Side-chain preferences of a minibinder against a peptidase S24-like protein

The target is a peptidase S24-like protein from Bacillota, or possibly one domain of it: MNSDLGNKKIFAKNLSYYMEFYSKTRNEICKDLGLSYTTFTSWLTGTNYPRIDKIESLAKYFNINKADLIEEKYKTNPSKEKLQSVRIPVLGYVIAGIPIDAIEDILDYEEISAELAATGDFFCLKVKGNSMEPTFTEGDVLVIRQQPDVESNEIAVVLVNGAEGTVKRIKKSSAGITLIGDNVSSFLPVFYTNEEIQQLPVKIIGKVIELRRSF

The starting design is a minibinder of 67 residues: SKERLDLIRGALRAIGFALVSLIDAGAVNEKVIKGAKKFVKLYKKYNIDDPELKYYNKKIEEFLKKQ

A model of the two together, with the target as the first chain:
Amino acid sequence: MNSDLGNKKIFAKNLSYYMEFYSKTRNEICKDLGLSYTTFTSWLTGTNYPRIDKIESLAKYFNINKADLIEEKYKTNPSKEKLQSVRIPVLGYVIAGIPIDAIEDILDYEEISAELAATGDFFCLKVKGNSMEPTFTEGDVLVIRQQPDVESNEIAVVLVNGAEGTVKRIKKSSAGITLIGDNVSSFLPVFYTNEEIQQLPVKIIGKVIELRRSF
Amino acid sequence: SKERLDLIRGALRAIGFALVSLIDAGAVNEKVIKGAKKFVKLYKKYNIDDPELKYYNKKIEEFLKKQ
């Protein structure tokens, strides 16, 4: 039917526009419409195109026409948008937990394209330790998109037992999730049952999108 | 400066998301409560007009009132 990447990008752009225009967050929309956050994020990234019933639900939610979501309704200057970059904060080391106390002293940043920044909210963490070697090593800067879930085999920022942070590869099953350090000779996988995920809790807060390393 | 405020906004967005994620999962511990109190303080201090931060702050204030 519709496999055109242009249609996915047009929908993502329109969706982002109406979310900003009506001051609606991803969390609000997903709650109000009973949508998976991961599925909704895939629409915002231009990775997937929603089925027609989802487009109708969103149009009704924003009190707009379906055409407002699927057609290119406004023009931007593409050369200006593609040249623009967005600064995102480097929050500190991945192990430090929630770094709320250091917010006022944040001076470090990375730049990402405006196109990428439009897909969600981003932050950076510095790698400490060697649990993910050789995939990344201490001192690397990770670009992370805020999201509550990842697909199996993706690398996620995970908060365990309240606020302790880790970055690990995720393997999902019906029984729970496994956190895998890619340095398998030195680090054993850690499995959490569905009950443990709920009780500790174990929360995914972002997906690692990019690794940045200077030589 | 405006550039520094944008970095603080991004940091608050990341931390607000993490706190709300833990709150929605039912995490009630000293670290979450401390982080939640600090978030509300910083949100008010910087007075940033940001719809994501407003949403996080509303959720976090509701959580704190129940504690």

The site combines target strands bearing R87, P89, F123, Q146, L159 and I205 with a loop bearing nonpolar I98, P99, I100 and I103 and acidic D101 and E104. Binder helix 1 lies across both regions, helix 2 flanks the loop, and helix 3 reaches target T25, N27 and E28. All structures and binding effects described here come from computation, and none has been measured. Each mutant is made from, and compared with, the best design so far, called the incumbent.

1. A18K puts lysine in helix 1 where alanine rests against target I205. Predicted binding is greatly reduced, and the starting design remains the incumbent. No reliable bound arrangement emerges, plausibly because a long, charged side chain cannot be housed against this nonpolar surface.

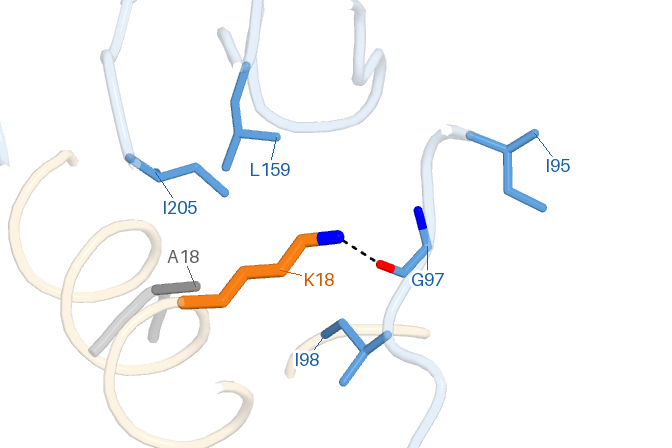
A18K is shown with target I95, G97, I98, L159 and I205, the old side chain in gray, the new in orange and target residues in blue. Only one of the repeated predictions is pictured each time, with dashes for its possible hydrogen bonds; the text follows the consensus of the predictions, so the two can differ.

2. A11V enlarges a helix 1 alanine touching target P89 and I103, while G35S replaces a helix 2 glycine that grazes target I100. The mutant is predicted to bind more weakly and is set aside. Valine adds target L91 and I106, and serine brushes A96, but binder I15 loses target P99 and I103. The added bulk may displace neighbouring packing, though the two effects are not separated.

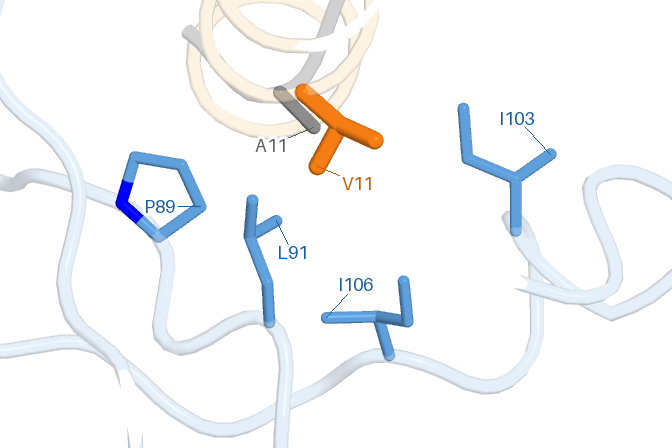
A11V is shown with target P89, L91, I103 and I106.

3. E3G removes a helix 1 glutamate that forms a salt bridge with target R87. Predicted binding is essentially unchanged, so the incumbent stays. Glycine makes no lasting contact, suggesting that this ion pair near the end of the helix contributes little.

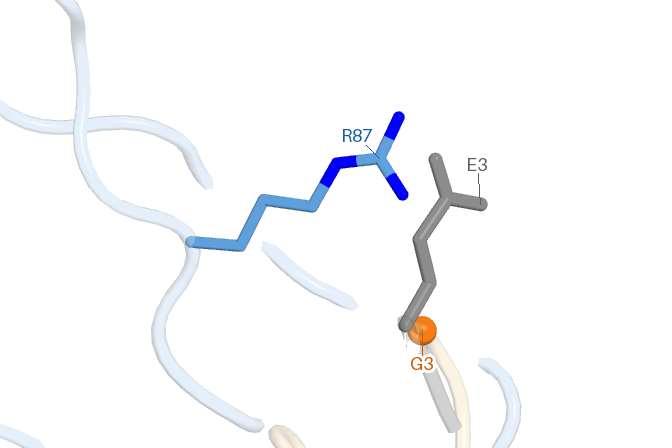
E3G is shown with target R87.

4. I15A trims a helix 1 isoleucine lying against target I98, P99, I100 and I103. Predicted binding is improved, and the mutant becomes the incumbent. Alanine retains P99 and I100, while binder L22 gains target I98. A smaller side chain probably lets the helix settle more comfortably against the loop.

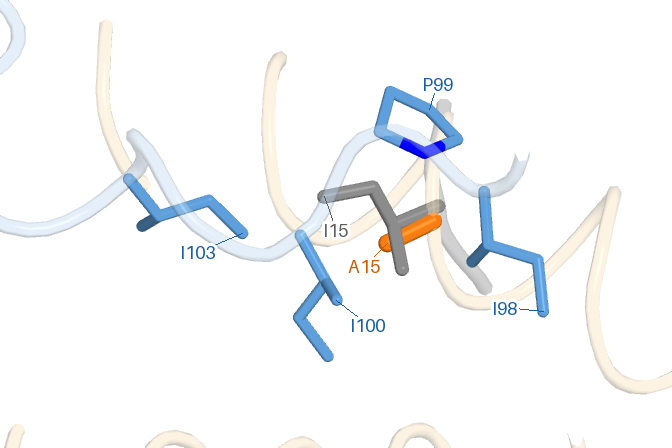
I15A is shown with target I98, P99, I100 and I103.

5. F17T replaces a helix 1 ring contacting target Q146, Q147, P148 and I205, and Y46N replaces a helix 2 tyrosine that touches and hydrogen-bonds to target E104. The pair is predicted to bind far more weakly and is dropped. Threonine scarcely reaches Q146, asparagine has no stable partner, and the backbone hydrogen bond from binder A14 to target Q146 disappears. Loss of either aromatic side chain could be responsible.

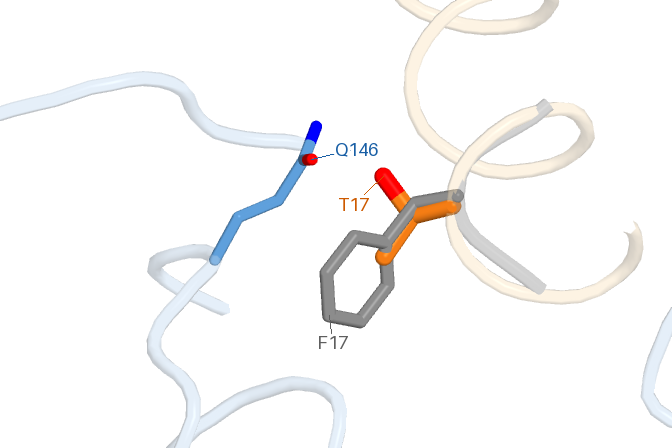
F17T is shown with target Q146, the old binder overlaid on the new pose.

6. A15M lengthens the alanine now touching target P99 and I100. Predicted binding is reduced, and alanine is kept. Methionine contacts target I100 and I103, while binder F39 loses I100. As with isoleucine, the likely difficulty is too much bulk beside the loop.

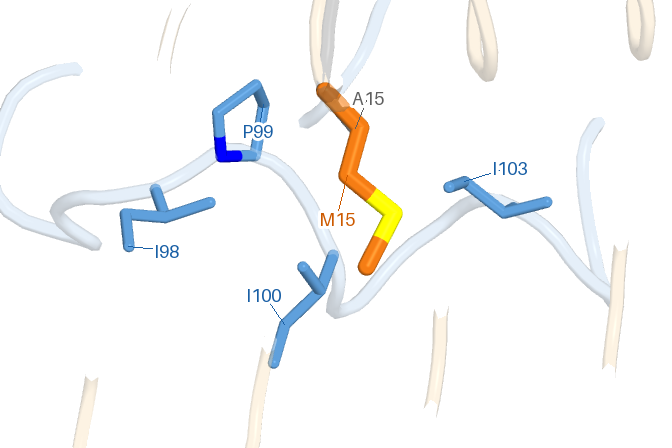
A15M is shown with target I98, P99, I100 and I103, the old binder overlaid on the new pose.

7. A25D changes a helix 1 alanine beside target P201 and K203, and G35L changes the glycine skimming target I100. Together they reduce predicted binding, and neither is retained. Aspartate forms a salt bridge with K203 but leaves P201; leucine covers target I98 and I100 as binder L22 loses I98. The cost of partly burying a charge, or competition for I98, may outweigh the new contacts.

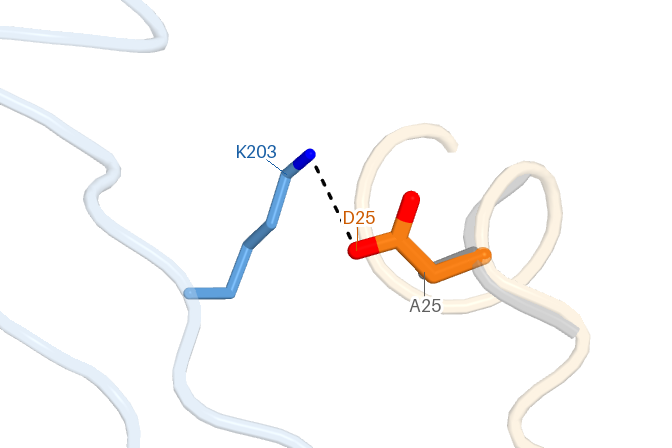
A25D is shown with target K203, the old binder overlaid on the new pose.

8. A11Y and L22T both alter helix 1, where alanine touches target P89 and I103 and leucine touches target I98, L159, G162 and K203. Predicted binding falls sharply, leaving the incumbent in place. The binder shifts, with tyrosine against target L91, I100 and I103 and threonine against P201, and binder A14 loses its hydrogen bond. Crowding at one position and lost packing at the other could both contribute.

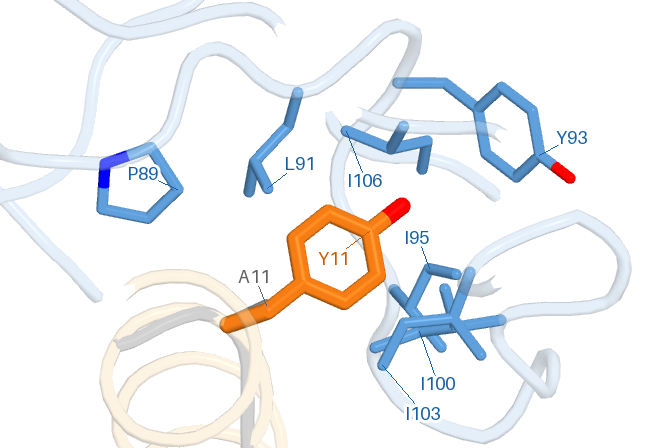
A11Y is shown with target P89, L91, Y93, I95, I100, I103 and I106, the old binder overlaid on the new pose.

9. L7F replaces a helix 1 leucine nestled among target R87, I88, P89, I106 and Y109; A14S replaces the alanine that touches target F123 and bonds through its backbone to Q146. Much weaker binding is predicted, and both are discarded. Phenylalanine keeps only R87 and Y109, and serine keeps F123 without the hydrogen bond. Binder A11, A18 and L22 also lose contacts, suggesting a poorer fit along the helix.

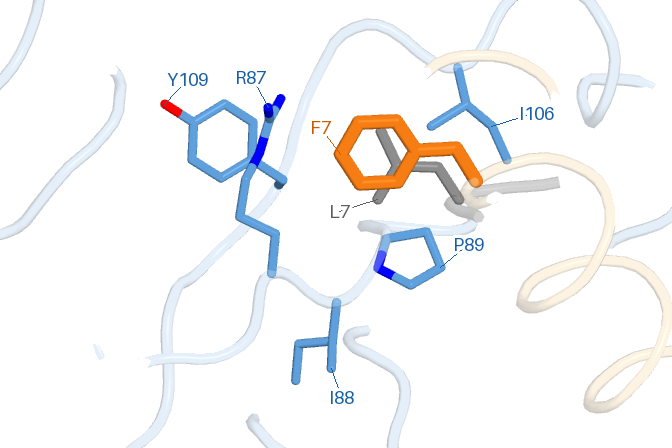
L7F is shown with target R87, I88, P89, I106 and Y109.

10. R13N exchanges a helix 1 arginine salt-bridged to target D121, and G35K replaces the glycine at the edge of target I100. This mutant is predicted to bind more tightly, and both mutations are carried forward. Asparagine hydrogen-bonds to D121. Lysine lies along target I98 and I100, hydrogen-bonds to the backbone of A96 and I98, and pairs with D101. Its nonpolar stem and charged tip appear well matched to the loop, although neither mutation is tested alone.

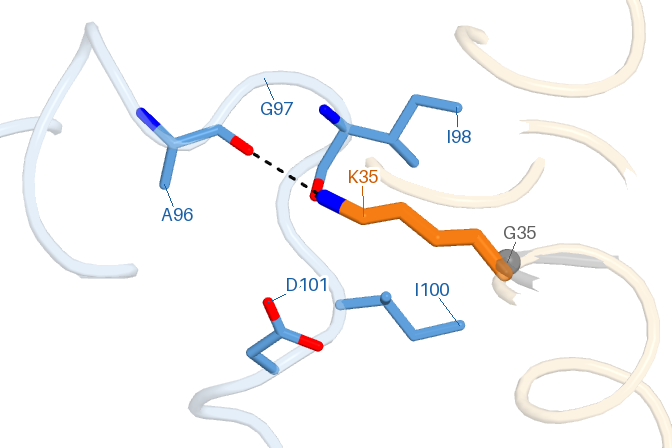
G35K is shown with target A96, G97, I98, I100 and D101, the old binder overlaid on the new pose.

11. A11V is now made alone, at an alanine that touches target I103 in this incumbent. Predicted binding is greatly reduced, so alanine stays. Valine adds target P89, L91 and I106, but hydrogen bonds from binder R4 to target E104 and binder N13 to target D121 are lost. The branched side chain may wedge the helix out of position.

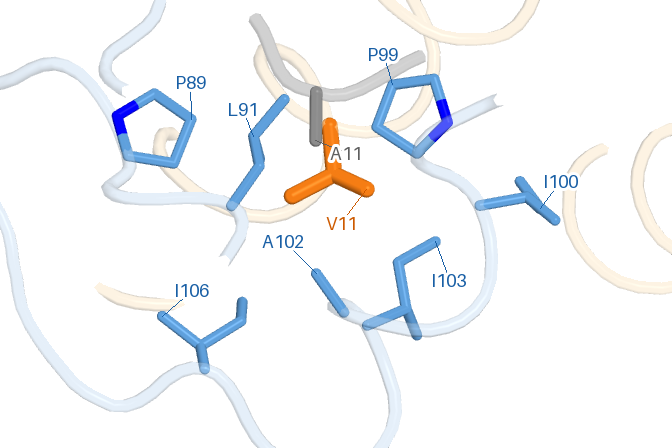
A11V is shown with target P89, L91, P99, I100, A102, I103 and I106.

12. L22V shortens the leucine that meets target I98, L159, G162 and K203. The mutant is predicted to bind far more weakly and is not kept. It cannot be placed on the target with confidence. Valine presumably lacks the reach for this patch, and it is also less favorable in a helix.

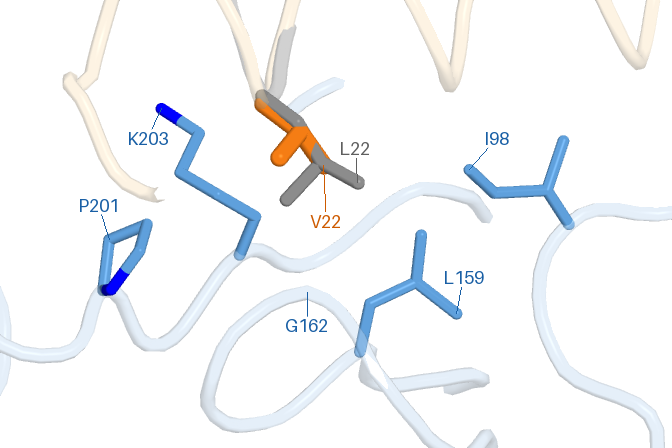
L22V is shown with target I98, L159, G162, P201 and K203, the mutant overlaid on the earlier pose.

13. G10R introduces arginine at a helix 1 glycine in marginal contact with target P89. Predicted binding improves, making this the incumbent. Arginine lies against target I88 and P89, and binder R4 gains a hydrogen bond to the backbone of target I106, although binder E52 loses hydrogen bonds. Added packing and a steadier helix are plausible reasons, since arginine forms no salt bridge here.

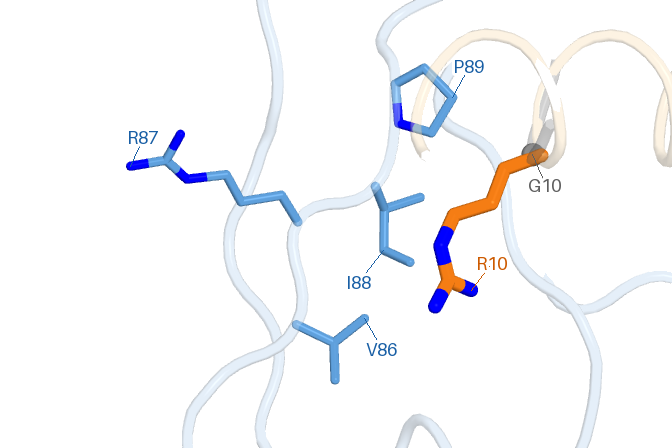
G10R is shown with target V86, R87, I88 and P89.

14. A11Y, this time alone, replaces the alanine now contacting target L91 and I103. Weaker binding is predicted, and the incumbent stands. Tyrosine adds target P89, P99, I100 and L107 and hydrogen-bonds to the P99 backbone, but binder R4 and L7 both lose target I106. As with valine, local gains seem to come at the expense of neighbouring residues.

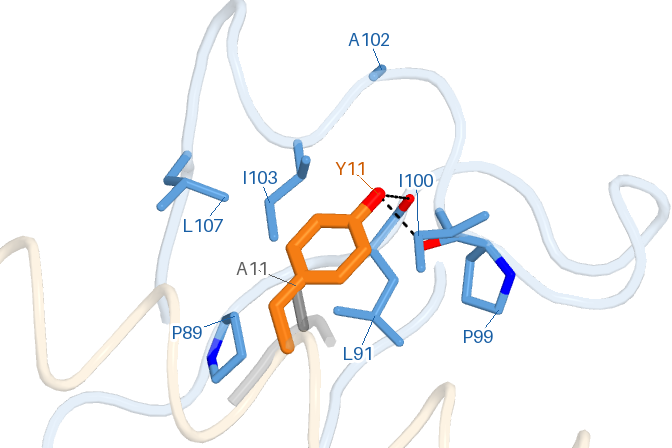
A11Y is shown with target P89, L91, P99, I100, A102, I103 and L107.

15. A27V alters a binder loop alanine touching target P201. E52K accompanies it, reversing the charge of a helix 3 glutamate that touches target T25, pairs with R26 and lies near like-charged D121. Predicted binding is about the same, and neither is adopted. Valine keeps P201, while lysine contacts target Y17 and F21 and forms a salt bridge with D121. Exchanging one ion pair for another may bring little net benefit.

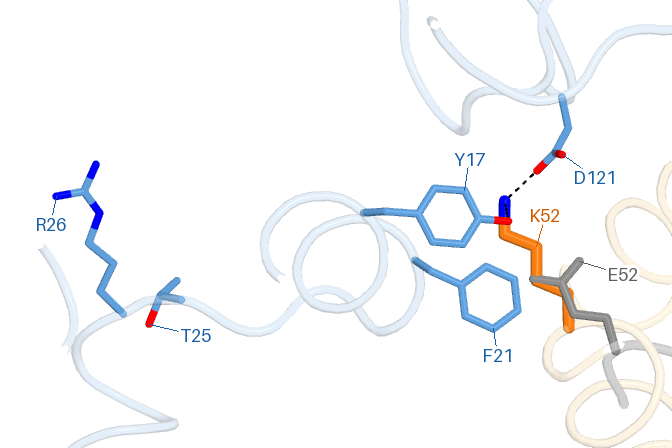
E52K is shown with target Y17, F21, T25, R26 and D121.

16. Y55K replaces a helix 3 tyrosine resting on target T25, N27 and E28. Predicted binding is effectively unchanged, and the incumbent is retained. Lysine finds no persistent partner, which suggests that the tyrosine's contacts are dispensable.

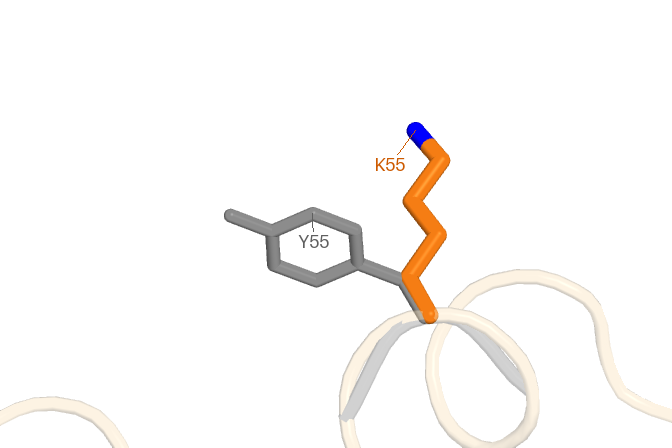
Y55K is shown with the old binder overlaid on the new pose and no target residue near enough to draw.

17. F17P substitutes proline for the ring that now contacts target Y37, Q146, Q147, P148 and I205. Predicted binding is reduced, so phenylalanine remains. Proline only grazes Q146, whose hydrogen bond passes from the backbone of binder A14 to that of N13, and binder A18 loses target I205. Lost ring packing would also fit the threonine mutant, and proline may additionally distort the helix.

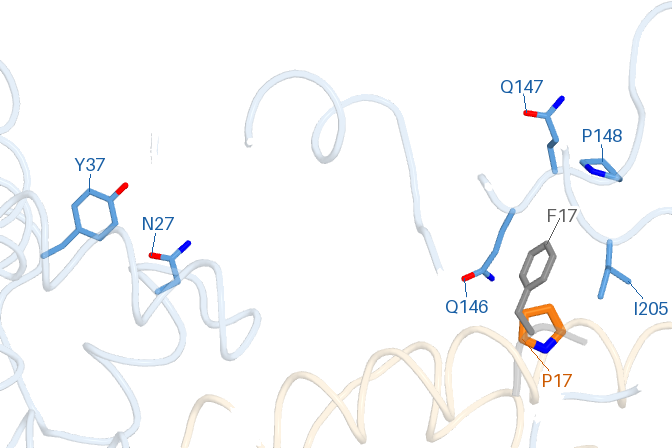
F17P is shown with target N27, Y37, Q146, Q147, P148 and I205.

18. A15Y places tyrosine where alanine now touches target I100. The mutant is predicted to bind more weakly and is set aside. Tyrosine spreads over target L91, I98, P99, I100 and I103 and hydrogen-bonds to the P99 backbone, yet binder L7, A11 and L22 all lose contacts. Like isoleucine and methionine, it is probably too large for the helix to sit well.

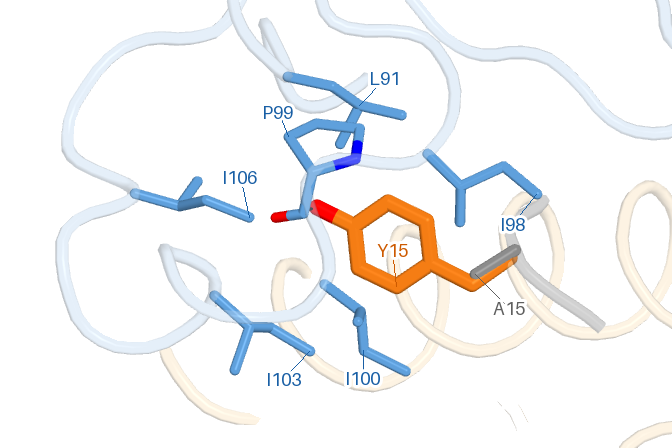
A15Y is shown with target L91, I98, P99, I100, I103 and I106.

The best design overall is mutant 13, which carries G10R, R13N, I15A and G35K and is predicted to bind far more tightly than the start, with a confidently modelled interface. Its sequence is: SKERLDLIRRALNAAGFALVSLIDAGAVNEKVIKKAKKFVKLYKKYNIDDPELKYYNKKIEEFLKKQ

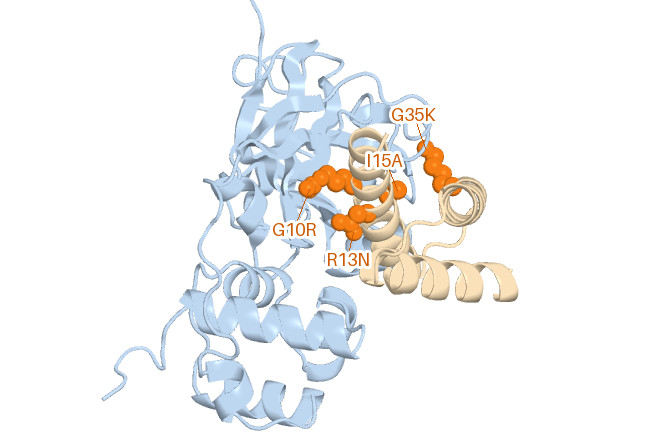
The final complex is shown with the target in pale blue, the binder in pale orange and side chains that differ from the start as orange spheres.

The predictions favor an interface carried by binder helix 1, with large and small side chains in specific places. Phenylalanine suits position 17, against target Q146 to P148 and I205, and leucine suits position 22, against target I98 and L159. Binder L7 and A14 also appear worth keeping, though they are only changed together. Alanine is favored at binder positions 11, 15 and 18, where every larger residue examined gives weaker predicted binding, even when it makes more contacts of its own.

Around this core, the predictions favor arginine at binder position 10, lying on target I88 and P89, and the combination of asparagine at 13 with lysine at 35, whose stem and tip complement the target's nonpolar and acidic loop. Binder positions 3 and 55, and 27 and 52 changed together, appear tolerant. The changes to avoid are added bulk or charge at the closely packed alanines, loss of the ring at position 17, and shortening of the leucine at position 22.